The target is excinuclease ABC subunit C from Bacillota, possibly a single domain of it: MASEHIEQKLALLPDLPGSYQMKDINGKIIYVGKAKNLKNRVRSYFKSEHTGKTAELVRNIADFDYIVTSSEKESLLLEVTLIQKYQPYYNIRLKQGTGYPYIKSRMNVTHKLCW

The starting binder is a nanobody, numbered sequentially along its chain: DVQLVESGGGLVQAGGSLRLSCAASGFTFSNYVMYWGRQAPGKGREWVSGINSDDSGAAYASSVKGRFTISRDNAKNTLYLQMNNLKPEDTALYYCVKPRDGSTIFDFDDGDFDYWGQGTQVTVSS

Predicted starting complex, target first:
Amino acid sequence: MASEHIEQKLALLPDLPGSYQMKDINGKIIYVGKAKNLKNRVRSYFKSEHTGKTAELVRNIADFDYIVTSSEKESLLLEVTLIQKYQPYYNIRLKQGTGYPYIKSRMNVTHKLCW
Amino acid sequence: DVQLVESGGGLVQAGGSLRLSCAASGFTFSNYVMYWGRQAPGKGREWVSGINSDDSGAAYASSVKGRFTISRDNAKNTLYLQMNNLKPEDTALYYCVKPRDGSTIFDFDDGDFDYWGQGTQVTVSS
């Protein structure tokens, strides 16, 4: 369950693409992501059930910020930039796809199906 | 070539259980986050669950809260979904998903994934 502070911020999220930064109680960025829809994505962290390391991340979220972008492509570029800059613990800890290079994998994928 | 082959579906009464399997080939299964999705008749596709590459964590849609368990066996290149306390609303074609490279368990709602299987039908009666 999200705190009252988090609930109030979740209500203000826009239906726009962008990058989001999950922060712990000390304000440290612990996870960086991107979304086609910031409102849907960030709210889902607090609606979905999680186990293991993903639950650990969610339990440590005390605040978040976001940056609206003009497109999904720009949000991907921003996400990679912020991951490289801040080296967030959970981006590294949760193991992703091929691992290296993260930006190459996300920039070069040709998708054939959407939700 | 990537192949994802689902099995284990069928007809079951409400309250029953089923275990779905997805046999994966054509890629290094242990390097990827994997998802289960479903599509009910007349509805859009819905993400159900995801699991990290080393099964260190999982995530579940609120609609399956406490009833479904995702798991994987990297030695067998197989993804599983244990479905308990099934409801008529769970009736759908269930399919496993290999997302694009670099995807995380949290990227489930992007809708950008490389491959999905043909699916296995789950029908929950009464």

All structures and binding outcomes here are computed predictions, not measurements.

Is the D110E/F113L variant a weaker or stronger partner for the target? Weaker, the prediction says. Binder Asp110 forms salt bridges with target Lys34 and Arg41, which the longer glutamate fails to keep. Binder Phe113 rests against target Leu113 and Trp115, whereas leucine finds no steady partner, and the pose shifts. Preserving charge and hydrophobicity is apparently not enough, so the starting design remains the baseline.

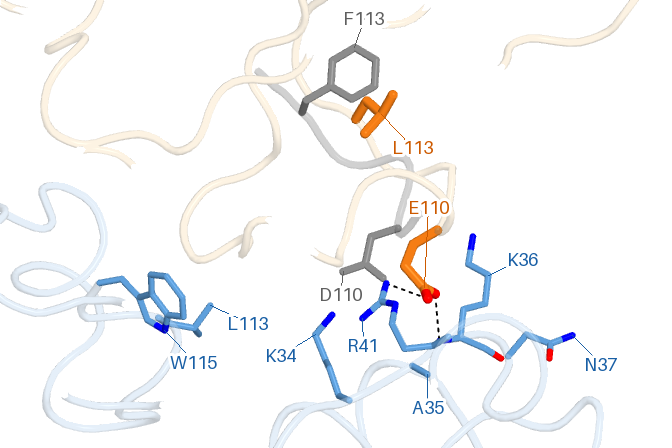
D110E/F113L, with old side chains gray, new ones orange and target residues, including Lys34, Arg41 and Trp115, blue. Throughout, dashed lines are the polar contacts of just the one model drawn; the discussion ignores those that don't recur across predictions.

Should we expect G57L/D107E to leave binding intact, or change it? Change it, for the worse in the model. The binder docks differently: its new Leu57 lies against target Leu76, Leu77 and Ile103, and its residue 107 trades salt bridges with target Arg41 and Arg106 for hydrogen bonds to Asn91 and Ile92. Perhaps leucine cannot fit where glycine sat. Neither substitution is kept.

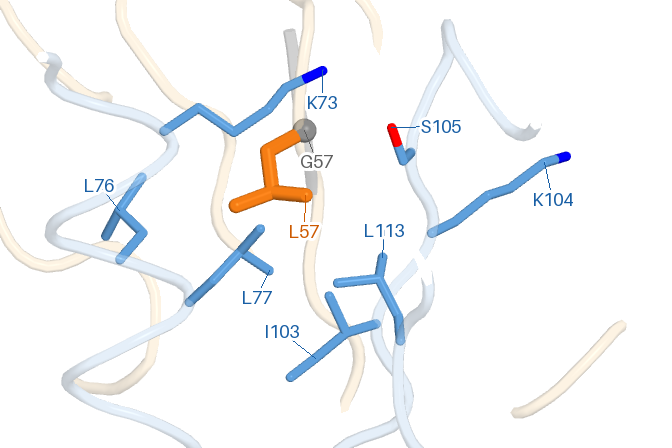
G57L near target Leu76, Leu77 and Ile103, with the old binder laid onto the new pose.

True or false: D101R/D107T changes binding very little. False; predicted binding deteriorates sharply, and the baseline stands. Threonine lacks the charge that pairs binder Asp107 with target Arg41 and Arg106, while arginine reverses the charge at binder position 101. Lost attraction is plausible, but the variant cannot be placed reliably enough to tell.

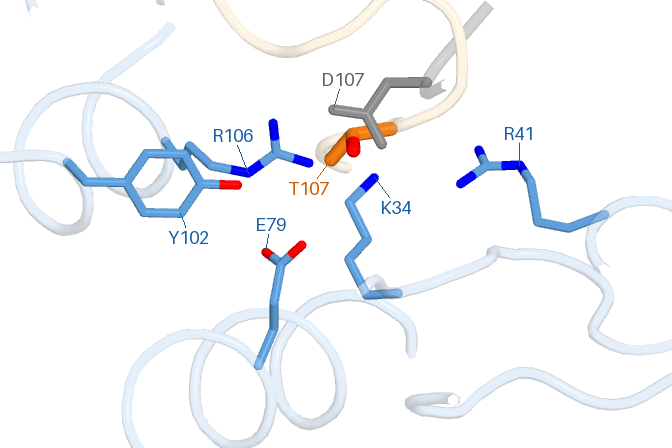
D107T, overlaid on the earlier pose, near target Arg41, Glu79 and Arg106.

What is Y35K/S103D/F113H likely to do to binding? Enhance it, according to the prediction. Binder Ser103, in CDR3, only grazes target Gln96, but aspartate forms a salt bridge with target Arg41, which binder Asp107 releases as the pose shifts. Binder His113 gives up phenylalanine's contacts with target Leu113 and Trp115, while binder Trp47 and Arg100 settle against target Ser48 and Leu76, respectively. Binder Lys35 sits near the like charge of target Arg41, hardly an obvious benefit. The new salt bridge may favor this arrangement, but no substitution can claim sole credit. All three enter the baseline.

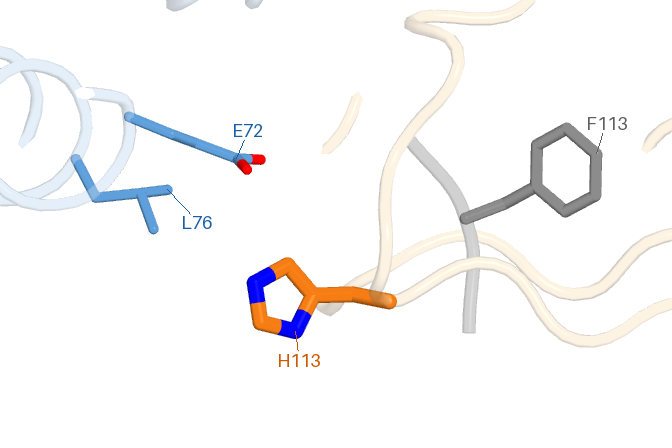
F113H near target Glu72 and Leu76, with the old binder laid onto the new pose.

How would you summarize the consequence of N31F/F106I? Enhanced binding, as modeled. Binder Ile106 keeps phenylalanine's contacts with target Ser44, Tyr45, His50 and Thr54, though a backbone hydrogen bond to target Arg41 disappears. In CDR1, binder Phe31 loses asparagine's backbone bond to target Gly97 and merely brushes Thr98. The smaller isoleucine may suit its patch better, but the contacts do not explain the gain. Both substitutions join the baseline.

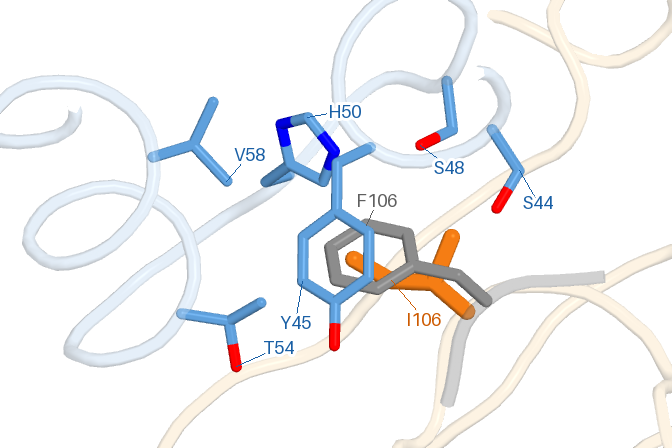
F106I among target Ser44, Tyr45, His50 and Thr54.

What does V33A/N52Q/S56P do to binding? It greatly weakens predicted binding and is discarded. In the baseline's CDR2, Asn52 hydrogen-bonds to target Thr54, and Ser56 pairs backbone to backbone with target Lys53; binder Val33 makes little contact. Glutamine may overreach, and proline restricts the backbone and removes its amide hydrogen, though no trustworthy complex emerges to confirm either idea.

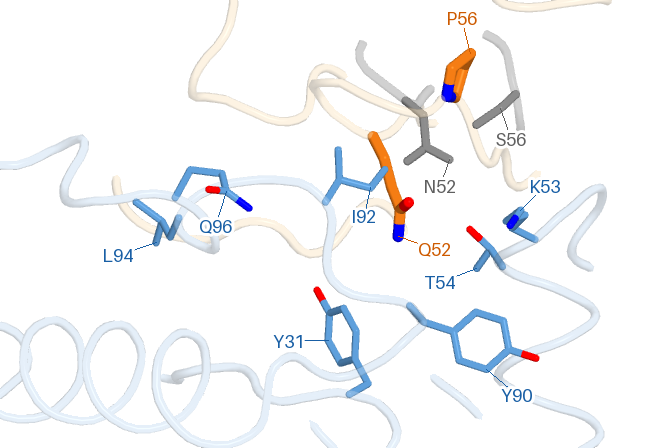
N52Q/S56P beside target Lys53, Thr54 and Leu94.

Is D103S/D109N a weaker or stronger partner? Much weaker, it appears from the model, so both aspartates stay. Binder Asp103 forms a salt bridge with target Arg41, and binder Asp109 with target Lys34. The variant's placement is uncertain, but neutralizing both probably removes much of the attraction to this basic patch.

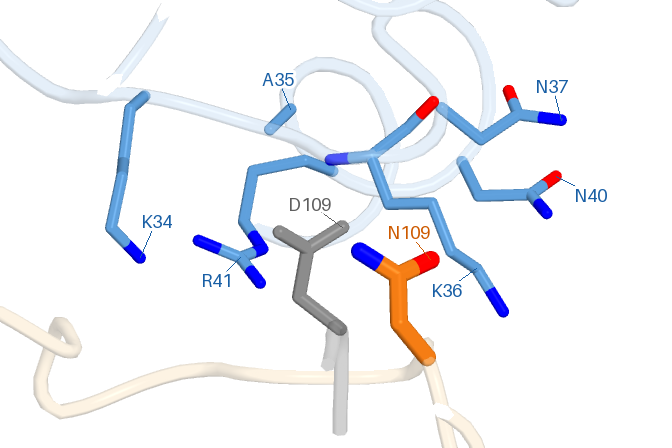
D109N near target Lys34, Lys36 and Arg41.

Should we expect S56A/G57Y to preserve binding, or alter it? Alter it, much for the worse by prediction, with no dependable docking. Alanine could in principle keep binder Ser56's backbone bond to target Lys53. Binder Gly57, however, lies alongside target residues Thr51 to Thr54, where a tyrosine ring may lack room. The baseline is unchanged.

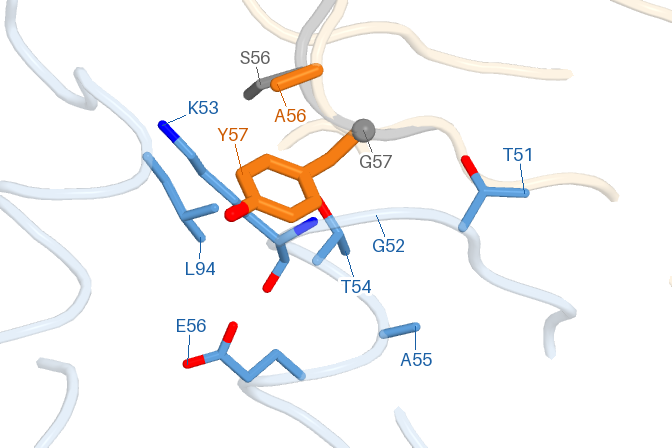
S56A/G57Y, overlaid on the earlier pose, beside target Thr51, Gly52, Lys53 and Thr54.

True or false: compared with the baseline, D101Q/D109N makes little difference. False; computed binding falls steeply, and the pair is dropped. Binder Asp109 bridges to target Lys34, hydrogen-bonds to the Lys36 backbone and nestles against Ala35 and Arg41. Asparagine, nearly the same shape, retains only glancing contacts, which suggests that charge matters here. Binder Gln101 also loosens the contact with target Gly97 and may share the blame.

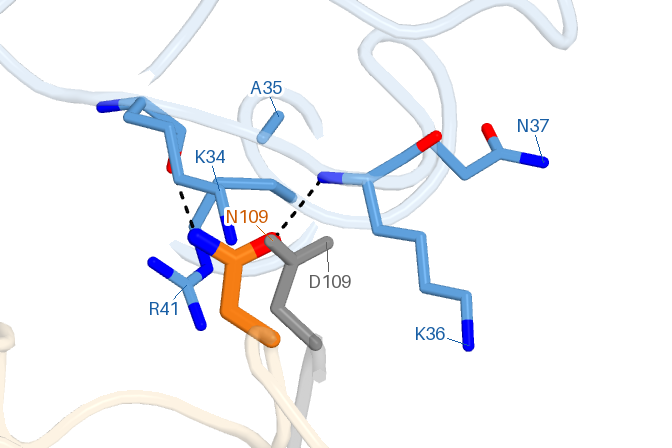
D109N with target Lys34, Ala35, Lys36 and Arg41.

What is D101S/I105V/D107N likely to do? Greatly diminish predicted binding, so it goes no further. In the baseline, these CDR3 residues lean on target Gly97, Thr54 and Ser44, respectively. Trimming side chains and removing two negative charges could loosen the loop's fit, but the variant's own contacts are unresolved.

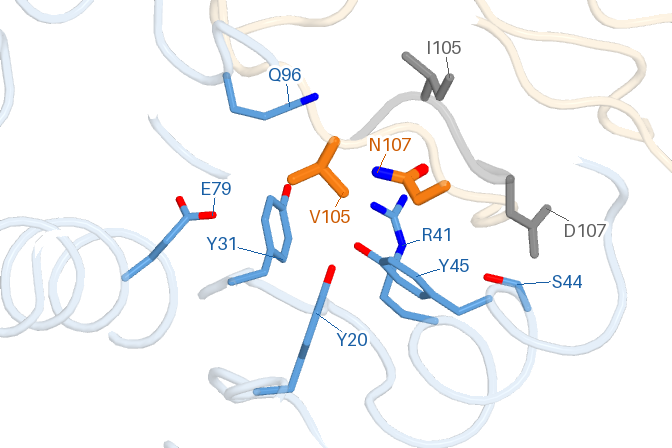
I105V/D107N, overlaid on the earlier pose, near target Arg41, Ser44 and Tyr45.

How would you sum up A58T/D103V? Greatly reduced binding in the model, which finds no convincing arrangement. Valine cannot replace binder Asp103's salt bridge to target Arg41. Binder Ala58 hydrogen-bonds through its backbone to target Thr51, a close approach that branched threonine might disturb. Neither substitution is retained.

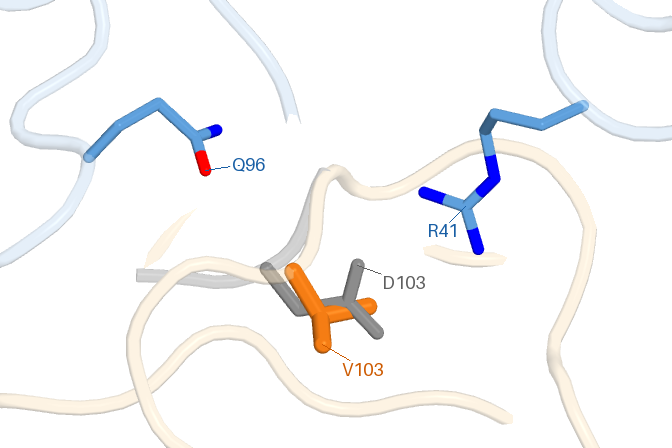
D103V, overlaid on the earlier pose, with target Arg41 and Gln96.

What does Y32Q/D103L/D109W do to binding? It is predicted to weaken it severely, leaving the baseline in place. Binder Tyr32 has no steady target contact, so suspicion falls on the aspartates. Although the new geometry is unknown, leucine and tryptophan would offer hydrophobic bulk where target Arg41 and Lys34 seem to prefer negative charge.

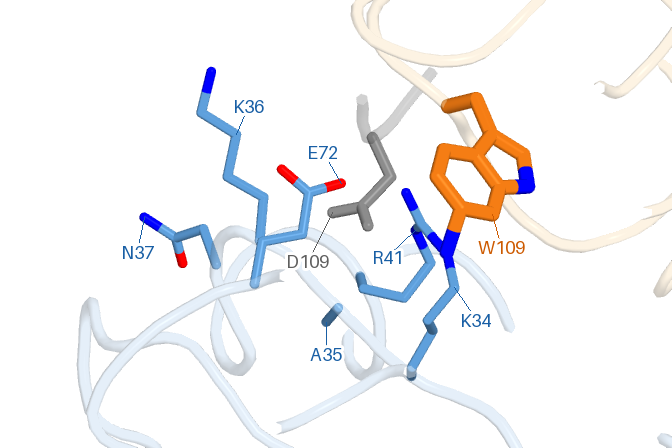
D109W near target Lys34, Lys36, Arg41 and Glu72.

Does F31N/D101Y make a weaker or stronger partner? A far weaker one, by prediction, and it is set aside. The binder's restored Asn31 makes a backbone bond with target Thr98, its residue 101 moves from target Gly97 to Leu76, and further hydrogen bonds reach target Lys95 and Gln96. Yet binder Arg100 loses both its contact with target Leu76 and its salt bridge to Glu79. Tyrosine may be displacing an arginine worth more than those added bonds.

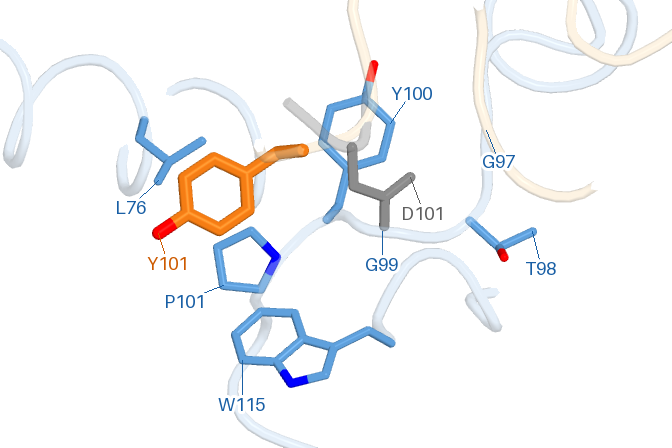
D101Y near target Leu76, Gly97 and Thr98.

Should we expect R100Y/I106F to leave binding intact, or change it? Change it, with a large predicted loss and no settled orientation. Binder Arg100 lies against target Lys34 and Leu76 and pairs its charge with Glu79, which tyrosine cannot do. Restoring binder Phe106 also undoes part of an earlier favorable pair, so either substitution could contribute. We keep the baseline.

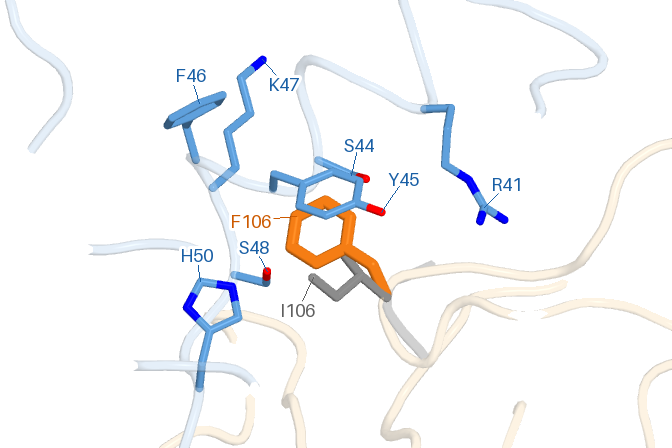
I106F, overlaid on the earlier pose, near target Ser44, Tyr45 and His50.

True or false: G57P/R100Q/G102E hardly affects binding. False; modeled binding deteriorates greatly, and none is adopted. Glutamine removes the charge that binder Arg100 offers target Glu79, while glutamate at binder position 102 could bring a like charge near that same residue. Proline may also distort CDR2. Without a credible complex, these remain inferences.

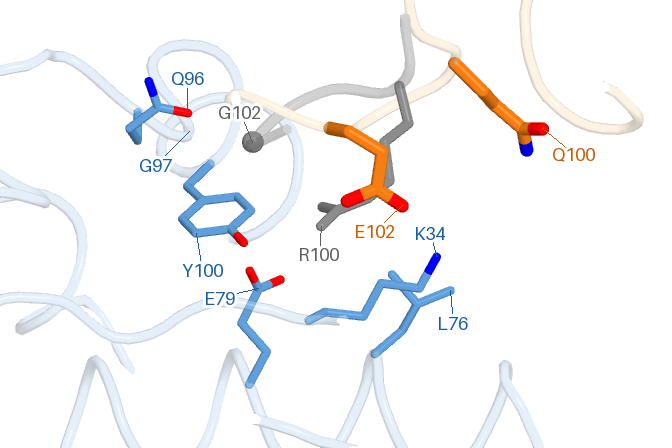
R100Q/G102E, overlaid on the earlier pose, near target Lys34, Leu76 and Glu79.

What is K35Y/I106F/H113F likely to do to binding? Diminish it greatly, the prediction says. With these starting residues restored, the pose shifts: binder Phe113 regains target Leu113 and Trp115, binder Phe106 reaches target Tyr31 and Leu57, and binder Tyr35 has no steady partner. Meanwhile, binder Arg100 leaves target Leu76 and Glu79 for Glu72, and binder Trp47 leaves target Ser48. The aromatic contacts may draw the binder into a poorer arrangement, even with its Asp103 present. The baseline holds.

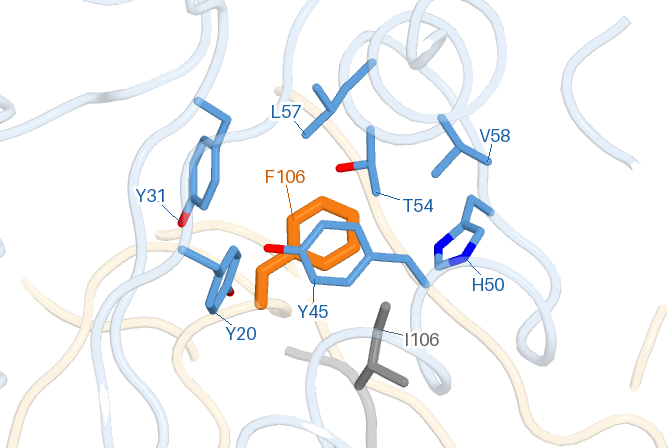
I106F near target Tyr31, Tyr45 and Leu57, with the old binder laid onto the new pose.

How would you summarize F31Y/A58T/A59E? Sharply reduced predicted binding, with no reliable placement, so it is not carried forward. Binder Phe31 has little contact to lose. In CDR2, threonine may disturb the backbone pairing with target Thr51, and the new glutamate could be repelled by target Glu49, which binder Ala59 only skims.

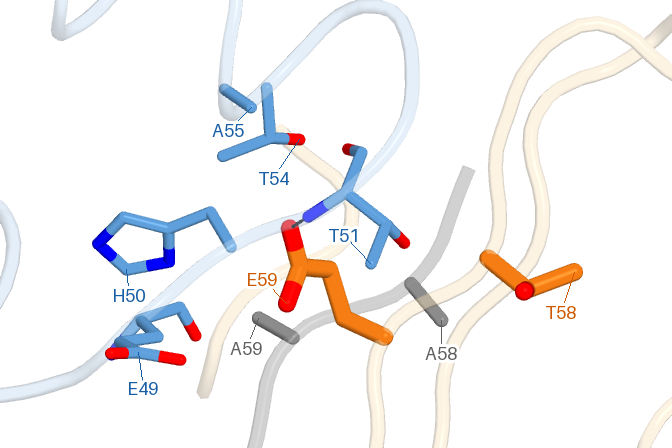
A58T/A59E beside target Glu49, His50 and Thr51.

What does N52T/G57V/G102D do to binding? It weakens computed binding greatly and is rejected. Threonine may be too short to keep binder Asn52's hydrogen bond to target Thr54, valine may crowd the neighboring target backbone, and aspartate could repel target Glu79. The modeled complex is too uncertain to separate these possibilities.

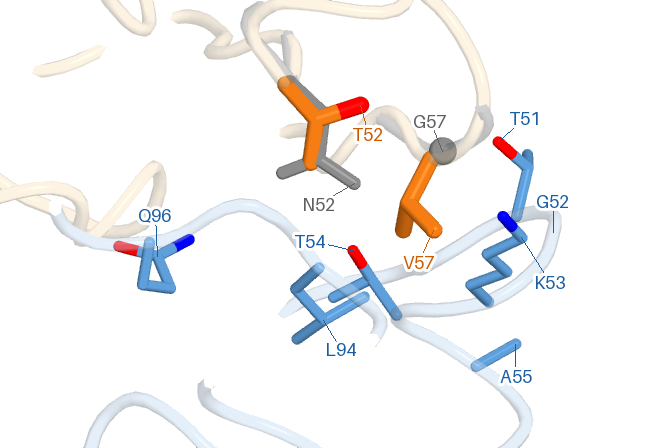
N52T/G57V, overlaid on the earlier pose, near target Thr51, Lys53 and Thr54.

The best design overall carries N31F/Y35K/S103D/F106I/F113H and is predicted to bind far better than the start, with moderate confidence in its interface. Its sequence is: DVQLVESGGGLVQAGGSLRLSCAASGFTFSFYVMKWGRQAPGKGREWVSGINSDDSGAAYASSVKGRFTISRDNAKNTLYLQMNNLKPEDTALYYCVKPRDGDTIIDFDDGDHDYWGQGTQVTVSS

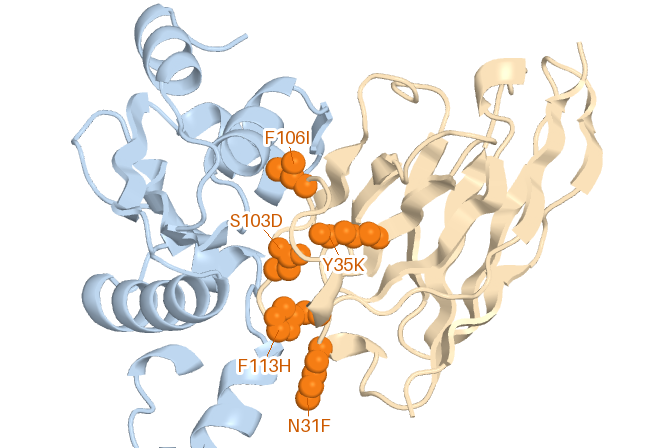
The whole final complex, with the target pale blue, the binder pale orange and the side chains that differ from the start as orange spheres.

So what does this target want from a binder? Since every variant combines substitutions, the preferences at single positions are inferences. The predictions favor a CDR3 with well-placed charges: Asp103 facing target Arg41, Asp109 facing target Lys34, and Arg100 reaching across target Leu76 to Glu79. They favor compact hydrophobic packing from binder Ile105 against target Thr54, and from binder Ile106 against target Ser44, Tyr45, His50 and Thr54. Binder Phe31, Lys35 and His113 accompany the gains, though their own contacts do not say why.

In and beside CDR2, the predictions favor backbone pairing of binder Ser56, Ala58 and Tyr60 with target Lys53, Thr51 and Glu49, with small residues at binder positions 56 to 59 and binder Asn52 bonded to target Thr54. They disfavor bulk or proline in that stretch, neutralizing the CDR3 salt bridges, replacing binder Asp101, putting an acid at binder position 102, and restoring the starting aromatics at binder positions 35, 106 and 113 together. Even variants that gain contacts fare poorly in the models when binder Arg100 loses its hold on target Leu76 and Glu79.